# Designing a minibinder against a Mu transposase domain-containing protein

The target is a Mu transposase domain-containing protein from Bacillaceae.

Target sequence: MNKTSLITVETNQYSVPCSYVGQAVWAKIFVDRVIVVAQNQVIAEHPRSYERNQMITHLDHYLEAFIKKPRAIRDAHAFQSSDIPDVFRRFHRKMREQEGAAGDRKFIRLLLFIGKSVWKH

Starting binder sequence: MSKIDKVYVYFTPDDSIYVFRYNKKTKKWIKKFSLYYDKNGKYQIVEYTDDKPVEPPPFKKIKKPQ

Co-folded model of the target and the binder:
């Protein structure tokens, strides 16, 4: 788990890419969104939550970290809460059943390959 | 076709997934992943590393992952 990839705004936590762990980041808080900036670059953008004690994450912030510990994706909040199509979840379960952690790694590589290559929509 | 030098993901009605990458240098598509049921009903998960060119994917059936 990557506890240091979250920033807190009021009672809510928002993810940033894991590559920025340990770096100084700044949150810009708007009515409808939270933007995170590092080195004058926007590194994350989230819809703002007015609920309490929520964790708002983007799965692609964690994928490179999961390569090192592929089994960690199974219970990760960022994965459990993501809106990826159900067909990907079914394939992940089969990959895990057949290959264990190697299956998790192949799945993570697939997601990295898709997410980095295209806005695909 | 947008992002031709990028990734194309093809979903079939029977829940197979095929992932291709366009190689801008060679101007050919490369198959990268196949996830499918084989003839025995077992899931097969194949990652290709050989960069062997393939026929172009069926662009008209593109559905984005959601």
């Amino acid at each position: 788990m990557n506890k240091t990839s979250l920033i807190t705004v009021e009672t809510n936590q928002y993810s940033v890419p894991c590559s920025y762990v340990g770096q100084a980041v700044w949150a810009k808080i708007f009515v409808d969104r939270v933007i995170v900036v590092a080195q004058n670059q926007v590194i994350a953008e989230h819809p703002r939550s007015y609920e309490r004690n929520q964790m708002i994450t983007h799965l692609d912030h964690y994928l490179e970290a999961f390569i090192k510990k592929p089994r960690a994706i199974r219970d990760a909040h960022a994965f459990q809460s993501s809106d990826i199509p159900d067909v990907f979840r079914r394939f992940h379960r089969k990959m895990r059943e057949q290959e264990g952690a190697a299956g998790d790694r192949k799945f993570i590589r697939l997601l990295l390959f898709i997410g980095k290559s295209v806005w695909k929509h | 076709m947008s992002k031709i030098d990028k990734v194309y993901v093809y979903f079939t009605p029977d829940d197979s997934i095929y992932v291709f990458r366009y190689n801008k240098k060679t101007k050919k598509w490369i198959k990268k992943f196949s996830l499918y049921y084989d003839k025995n009903g077992k899931y097969q998960i194949v990652e290709y590393t050989d960069d062997k060119p393939v026929e172009p994917p069926p662009f008209k059936k593109i559905k984005k992952p959601q």

Nothing here was measured: every structure and every effect on binding is a model's prediction.

## Design 1: I17F, F33W and E47W

With I17F, F33W and E47W, predicted affinity is essentially unchanged. The starting binder has no reliable docking arrangement, whereas here its Phe17, on strand 2, rests against target Phe88, Phe91 and Leu110. Binder Trp33, on strand 3, meets target Arg109 and Leu110, and Trp47, on strand 4, also lies on Arg109. Aromatic rings suit such surfaces, yet these contacts bring no advantage, and the starting sequence remains the incumbent.

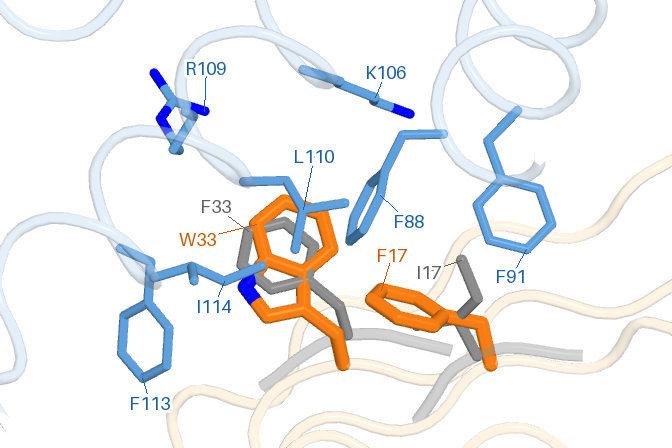
I17F and F33W near target Phe88, Phe91, Arg109 and Leu110, with old side chains in gray, new ones in orange and target residues in blue. Each close-up shows one of several predicted models, with close polar atoms joined by dashes; the text goes by what most predictions agree on, which may be fewer bonds.

## Design 2: Y43N, E47Q and K64T

Y43N, E47Q and K64T leave predicted affinity about where it was. The binder trades a ring for a small amide and removes an acid on strand 4, and loses a positive charge in its C-terminal loop. Neither version docks convincingly, so there are no contacts to compare, and the incumbent stays.

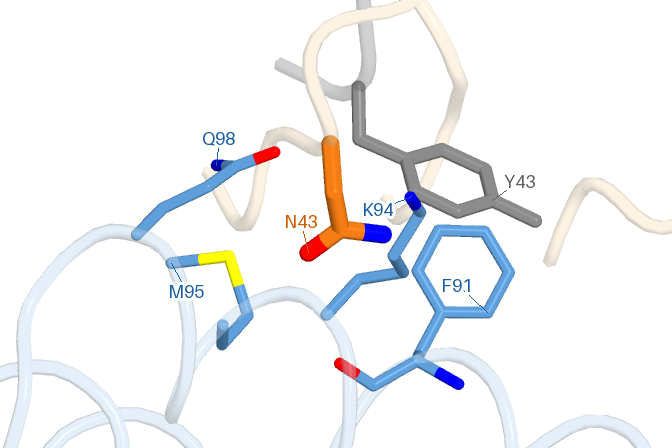
Y43N with target Phe91, Lys94, Met95 and Gln98.

## Design 3: F33P, L35W and E47L

Predicted affinity falls with F33P, L35W and E47L. Proline lacks the amide hydrogen used in strand pairing, so it may disturb the binder's strand 3, which must also accommodate a bulky tryptophan. With the placement still uncertain, no single substitution can be blamed, and all three are dropped.

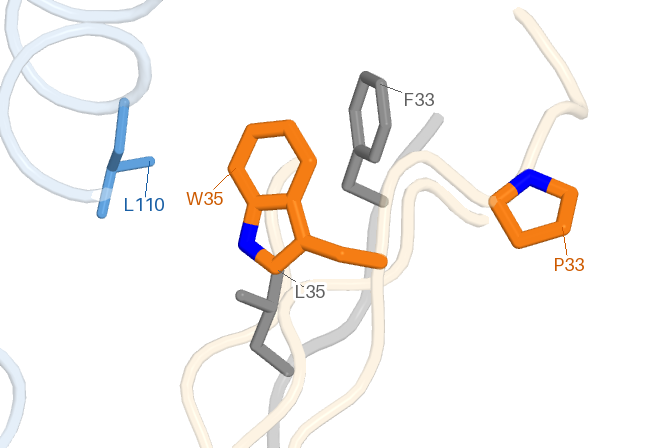
L35W and F33P near target Leu110, with the old binder laid onto the new pose.

## Design 4: K6E, F33Y and P65A

The combination of K6E, F33Y and P65A is computed to be roughly neutral. It reverses a charge on the binder's strand 1, adds a hydroxyl on strand 3 and removes a proline's constraint from the terminal loop. No well-defined interface emerges, and the starting sequence stands.

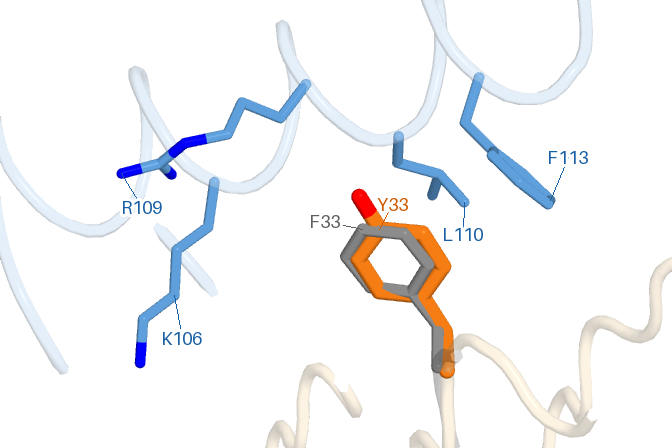
F33Y with target Lys106, Arg109, Leu110 and Phe113.

## Design 5: D15F, R21M and K32L

A binder carrying D15F, R21M and K32L is predicted to bind worse. Three charged residues on its strands 2 and 3 become hydrophobic, but the binding mode stays unresolved and offers no explanation. None is kept.

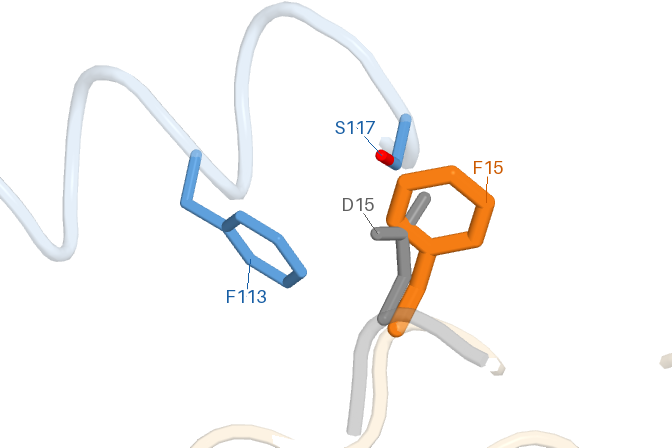
D15F near target Phe113 and Ser117, with the old binder superposed on the new pose.

## Design 6: F11L

F11L alone makes predicted affinity much higher. The binder now docks in a defined way, with Leu11, on strand 1, against target Val87 and Phe91. Leucine keeps the position hydrophobic while being smaller and more flexible than phenylalanine, which plausibly lets the sheet settle against the target's helices. This design becomes the incumbent.

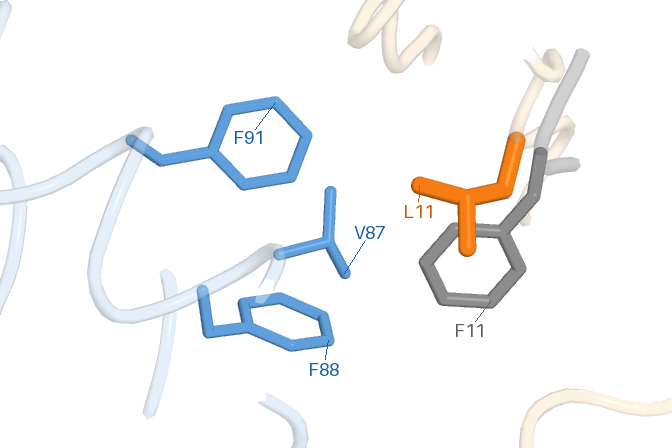
F11L with target Val87, Phe88 and Phe91.

## Design 7: V19I, Y43K and P65K

Predicted affinity drops steeply with V19I, Y43K and P65K. In the incumbent, binder Val19 lies on target Phe113 and Ile114, Tyr43 on Phe91 and Lys94, and Pro65 on Val118. The variant loses its defined placement. Putting lysine in place of a ring beside the target's own Lys94 could cost packing and add repulsion, although the other substitutions may contribute. The incumbent holds.

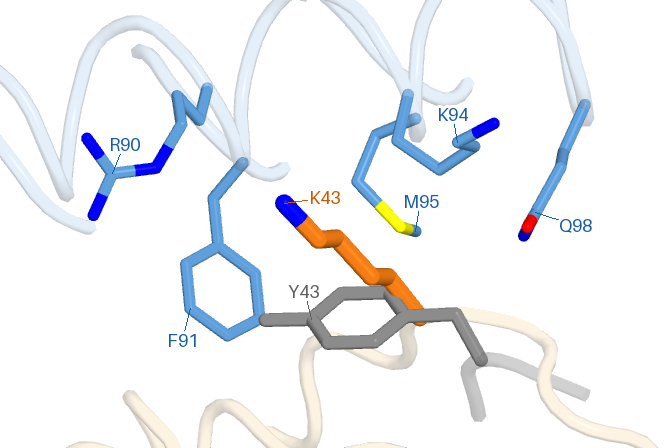
Y43K with target Arg90, Phe91, Lys94, Met95 and Gln98.

## Design 8: K63L

On its own, K63L is computed to be strongly unfavorable. Neither lysine nor leucine at this loop position keeps a steady hold on the target. Elsewhere, binder Leu11 loses target Phe91, Phe33 loses Arg109, and Leu35 exchanges Met95 for Leu110, while Ile17 gains Val87. The effect seems indirect, and these contacts do not clearly account for its size. Lys63 stays.

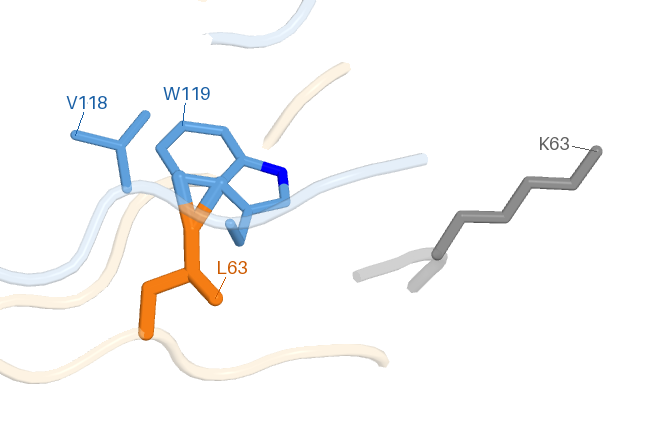
K63L near target Val118 and Trp119, with the old binder laid onto the new pose.

## Design 9: R21V, I45R and P65M

R21V, I45R and P65M together give a far lower predicted affinity. Before the change, binder Arg21 lies against target Phe113, Ile45 against Met95 and Gln98, and Pro65 against Val118; afterward, no dependable complex is modelled. Valine may be too short to replace arginine's reach, and a charge at position 45 may suit the methionine poorly. The set is discarded.

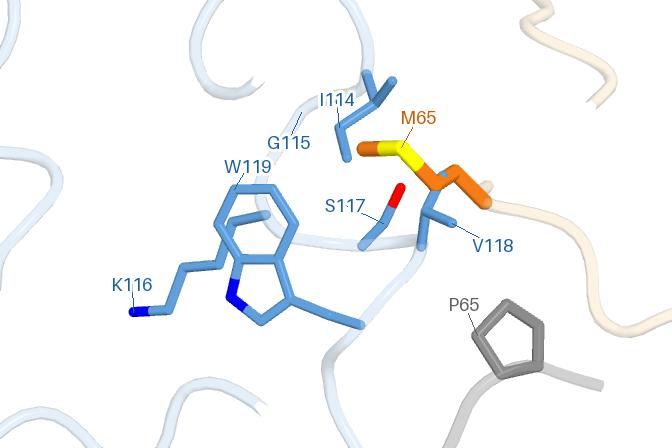
P65M beside target Ile114 through Trp119, with the variant laid onto the earlier design's pose.

## Design 10: D15Q, S16T and I45V

With D15Q, S16T and I45V, the binder is predicted to bind much worse. The incumbent's Asp15 forms salt bridges with target Arg90 and Lys94, which neutral glutamine cannot reproduce. Binder Ser16 only grazes target Phe91, and valine shortens the side chain that meets Met95 and Gln98. Docking becomes uncertain again, perhaps chiefly through the lost charge, though that is not isolated. The F11L design remains the incumbent.

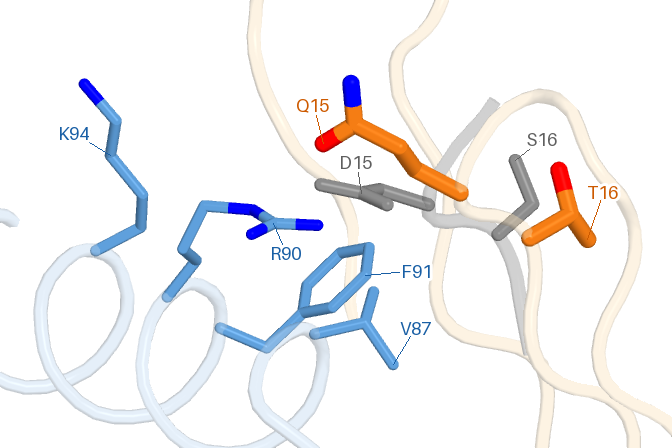
D15Q and S16T with target Val87, Arg90, Phe91 and Lys94.

## Design 11: F33Y, Y37F and K63L

Predicted affinity rises with F33Y, Y37F and K63L. The binder shifts, and its residue 33 moves from target Arg109 and Leu110 to Leu110 and Phe113. Residue 37, on strand 3, adds Arg90 and Phe91 to its contact with Lys94, while Leu63 finds target Pro85. Binder Val9, Leu11 and Ile17 gain Phe88, Pro85 and Val87, respectively, although Leu11 lets go of Phe91, and Leu35 and Ile45 leave Met95.

K63L was harmful alone, so its effect apparently depends on its companions, perhaps because the new pose gives the leucine a nonpolar partner. All three pass into the new incumbent.

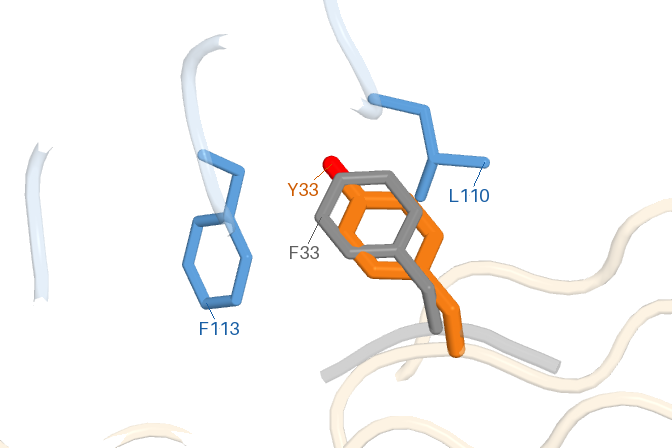
F33Y with target Leu110 and Phe113, the old binder overlaid on the new pose.

## Design 12: M1Q

M1Q makes no appreciable difference to predicted affinity. The binder's first residue has no persistent target contact as either methionine or glutamine, which fits its indifference to the swap. Met1 is retained.

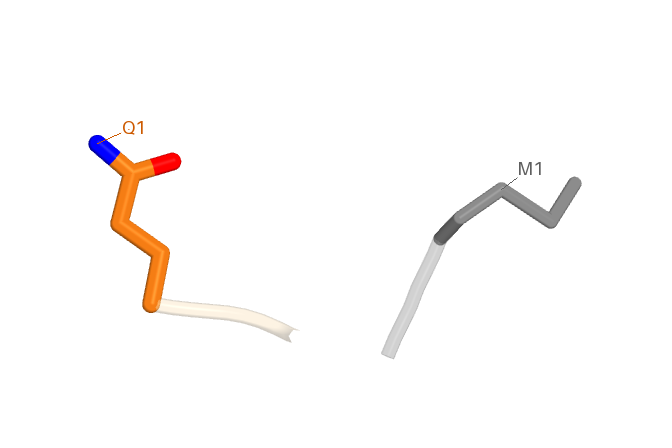
M1Q with the old binder laid onto the new pose and no target residue near enough to draw.

## Design 13: L11A

Predicted affinity decreases sharply with L11A. Binder Leu11 nestles against target Pro85 and Val87, whereas alanine merely brushes Val87. A new contact between binder Lys61 and target His121 does not compensate. With phenylalanine also faring poorly in the starting sequence, this position appears to need a hydrophobe of intermediate size, and leucine stays.

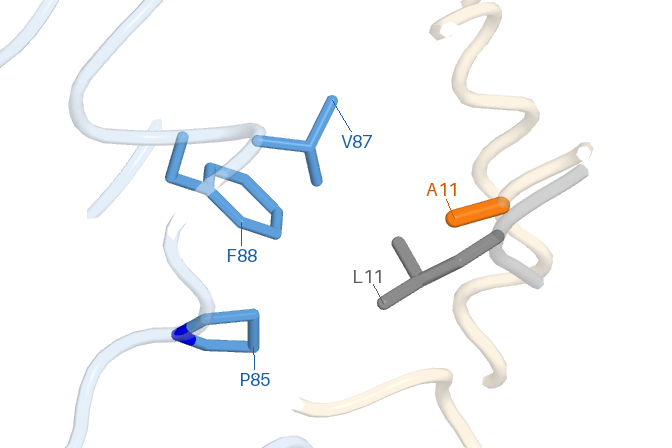
L11A with target Pro85, Val87 and Phe88.

## Design 14: D5E, F37R and P65V

D5E, F37R and P65V are together computed to be favorable. The binder shifts again, and its residue 65, which as proline only skimmed target Lys120, now sets a branched hydrophobic side chain against Trp119. Glu5 loses the aspartate's faint contact with target Ser117, and Arg37 gives up the phenylalanine's packing on Arg90, Phe91 and Lys94.

Meanwhile, binder Tyr33 gains a hydrogen bond to the backbone of target Arg109, and Ile45 returns to Met95. Tyr43 gains Arg90 while ceasing to pack against Met95 and Gln98, and Leu11 leaves Pro85. The benefit may come from this reseating as much as from any one side chain. This design takes over as the incumbent.

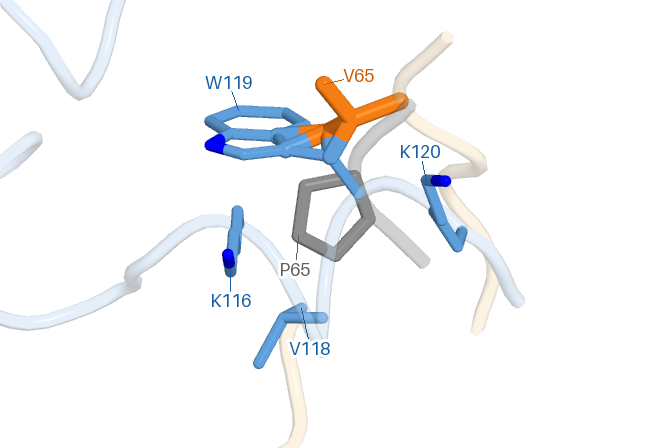
P65V with target Lys116, Val118, Trp119 and Lys120, the old binder superposed on the new pose.

## Design 15: Q44S

Q44S leaves predicted affinity about the same. Glutamine and serine alike make only glancing contact from strand 4 with target Phe91 and Met95. Binder Lys42 loses target Gln98 and Val65 loses Trp119 at no evident cost, a reason not to lean too heavily on either contact. Gln44 is kept.

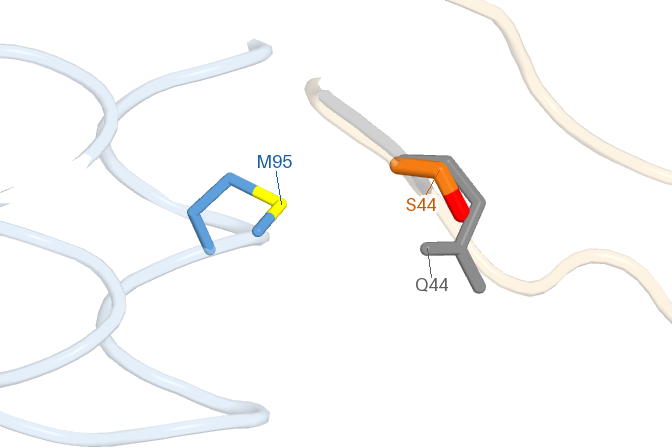
Q44S beside target Met95.

## Design 16: M1Q, I45Q and L63T

The binder with M1Q, I45Q and L63T is predicted to bind far worse. Its Ile45 had been packed against target Met95 and Phe107; glutamine instead lies against Lys106 and hydrogen-bonds to its backbone. Binder Leu63 had reached target Phe88 and Trp119, while threonine finds no stable partner.

As the binder shifts, its Val7, Val9 and Ile17 lose Phe113, Phe88 and Val87, respectively, despite new contacts from Val7 to Ser117, Leu11 to Phe91 and Asp15 to Lys94. Residue 1 still has no steady contact, and M1Q was neutral earlier, so the two polar replacements of hydrophobic side chains are the likelier cause. The incumbent stands.

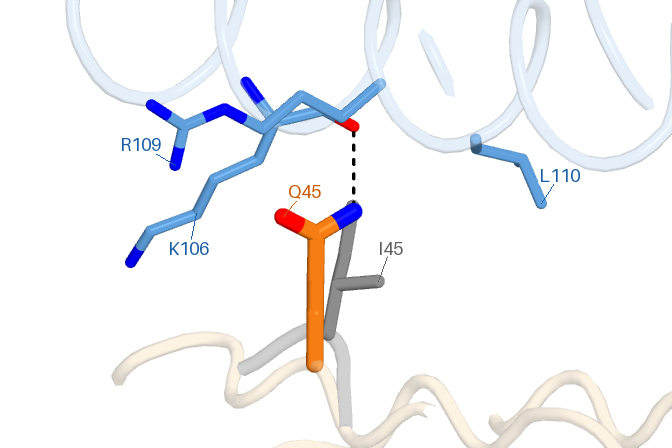
I45Q with target Lys106, Arg109 and Leu110, the old binder laid onto the new pose.

## The final design

Design 14 is the best overall, carrying D5E, F11L, F33Y, Y37R, K63L and P65V relative to the start. Its predicted affinity is far higher, and its interface is modelled with confidence.

Final sequence: MSKIEKVYVYLTPDDSIYVFRYNKKTKKWIKKYSLYRDKNGKYQIVEYTDDKPVEPPPFKKILKVQ

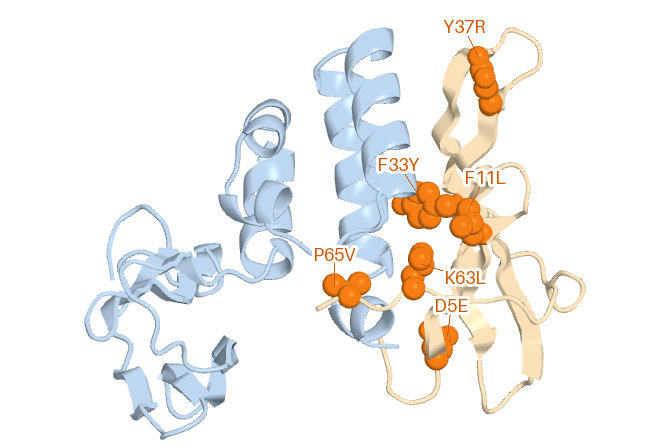
The final complex, with the target in pale blue, the binder in pale orange and side chains that differ from the start as orange spheres.

## What this target wants from a binder

The predictions favor a hydrophobic sheet face laid across the target's helices. Binder Val7, Val9, Leu11, Ile17, Val19 and Leu35 together cover target Val87, Phe88, Phe91, Leu110, Phe113, Ile114 and Val118. The clearest preference is at position 11, where leucine is predicted to bind much better than phenylalanine or alanine.

Other preferences are inferred from contacts and combined substitutions. The binder's Ile45 supplies a hydrophobe for target Met95 and Phe107. Tyr33 covers Leu110 and Phe113 while hydrogen-bonding to the Arg109 backbone, and Tyr43 lies against Arg90, Phe91 and Lys94, with a backbone hydrogen bond to Gln98. Acids complement the target's basic residues, binder Asp15 pairing with Arg90 and Glu47 with Arg109. In the binder's tail, Leu63 and Val65 offer nonpolar surface to target Trp119, though leucine at 63 is favored only in combination.

The predictions argue against shrinking Leu11 to alanine and, less directly, against neutralizing Asp15, putting lysine at 43, or making 45 or the engaged Leu63 polar. Binder positions 1 and 44 tolerate the substitutions tried. Added hydrophobicity alone is not enough: the favored side chains are those that fit a partner in the pose the binder adopts.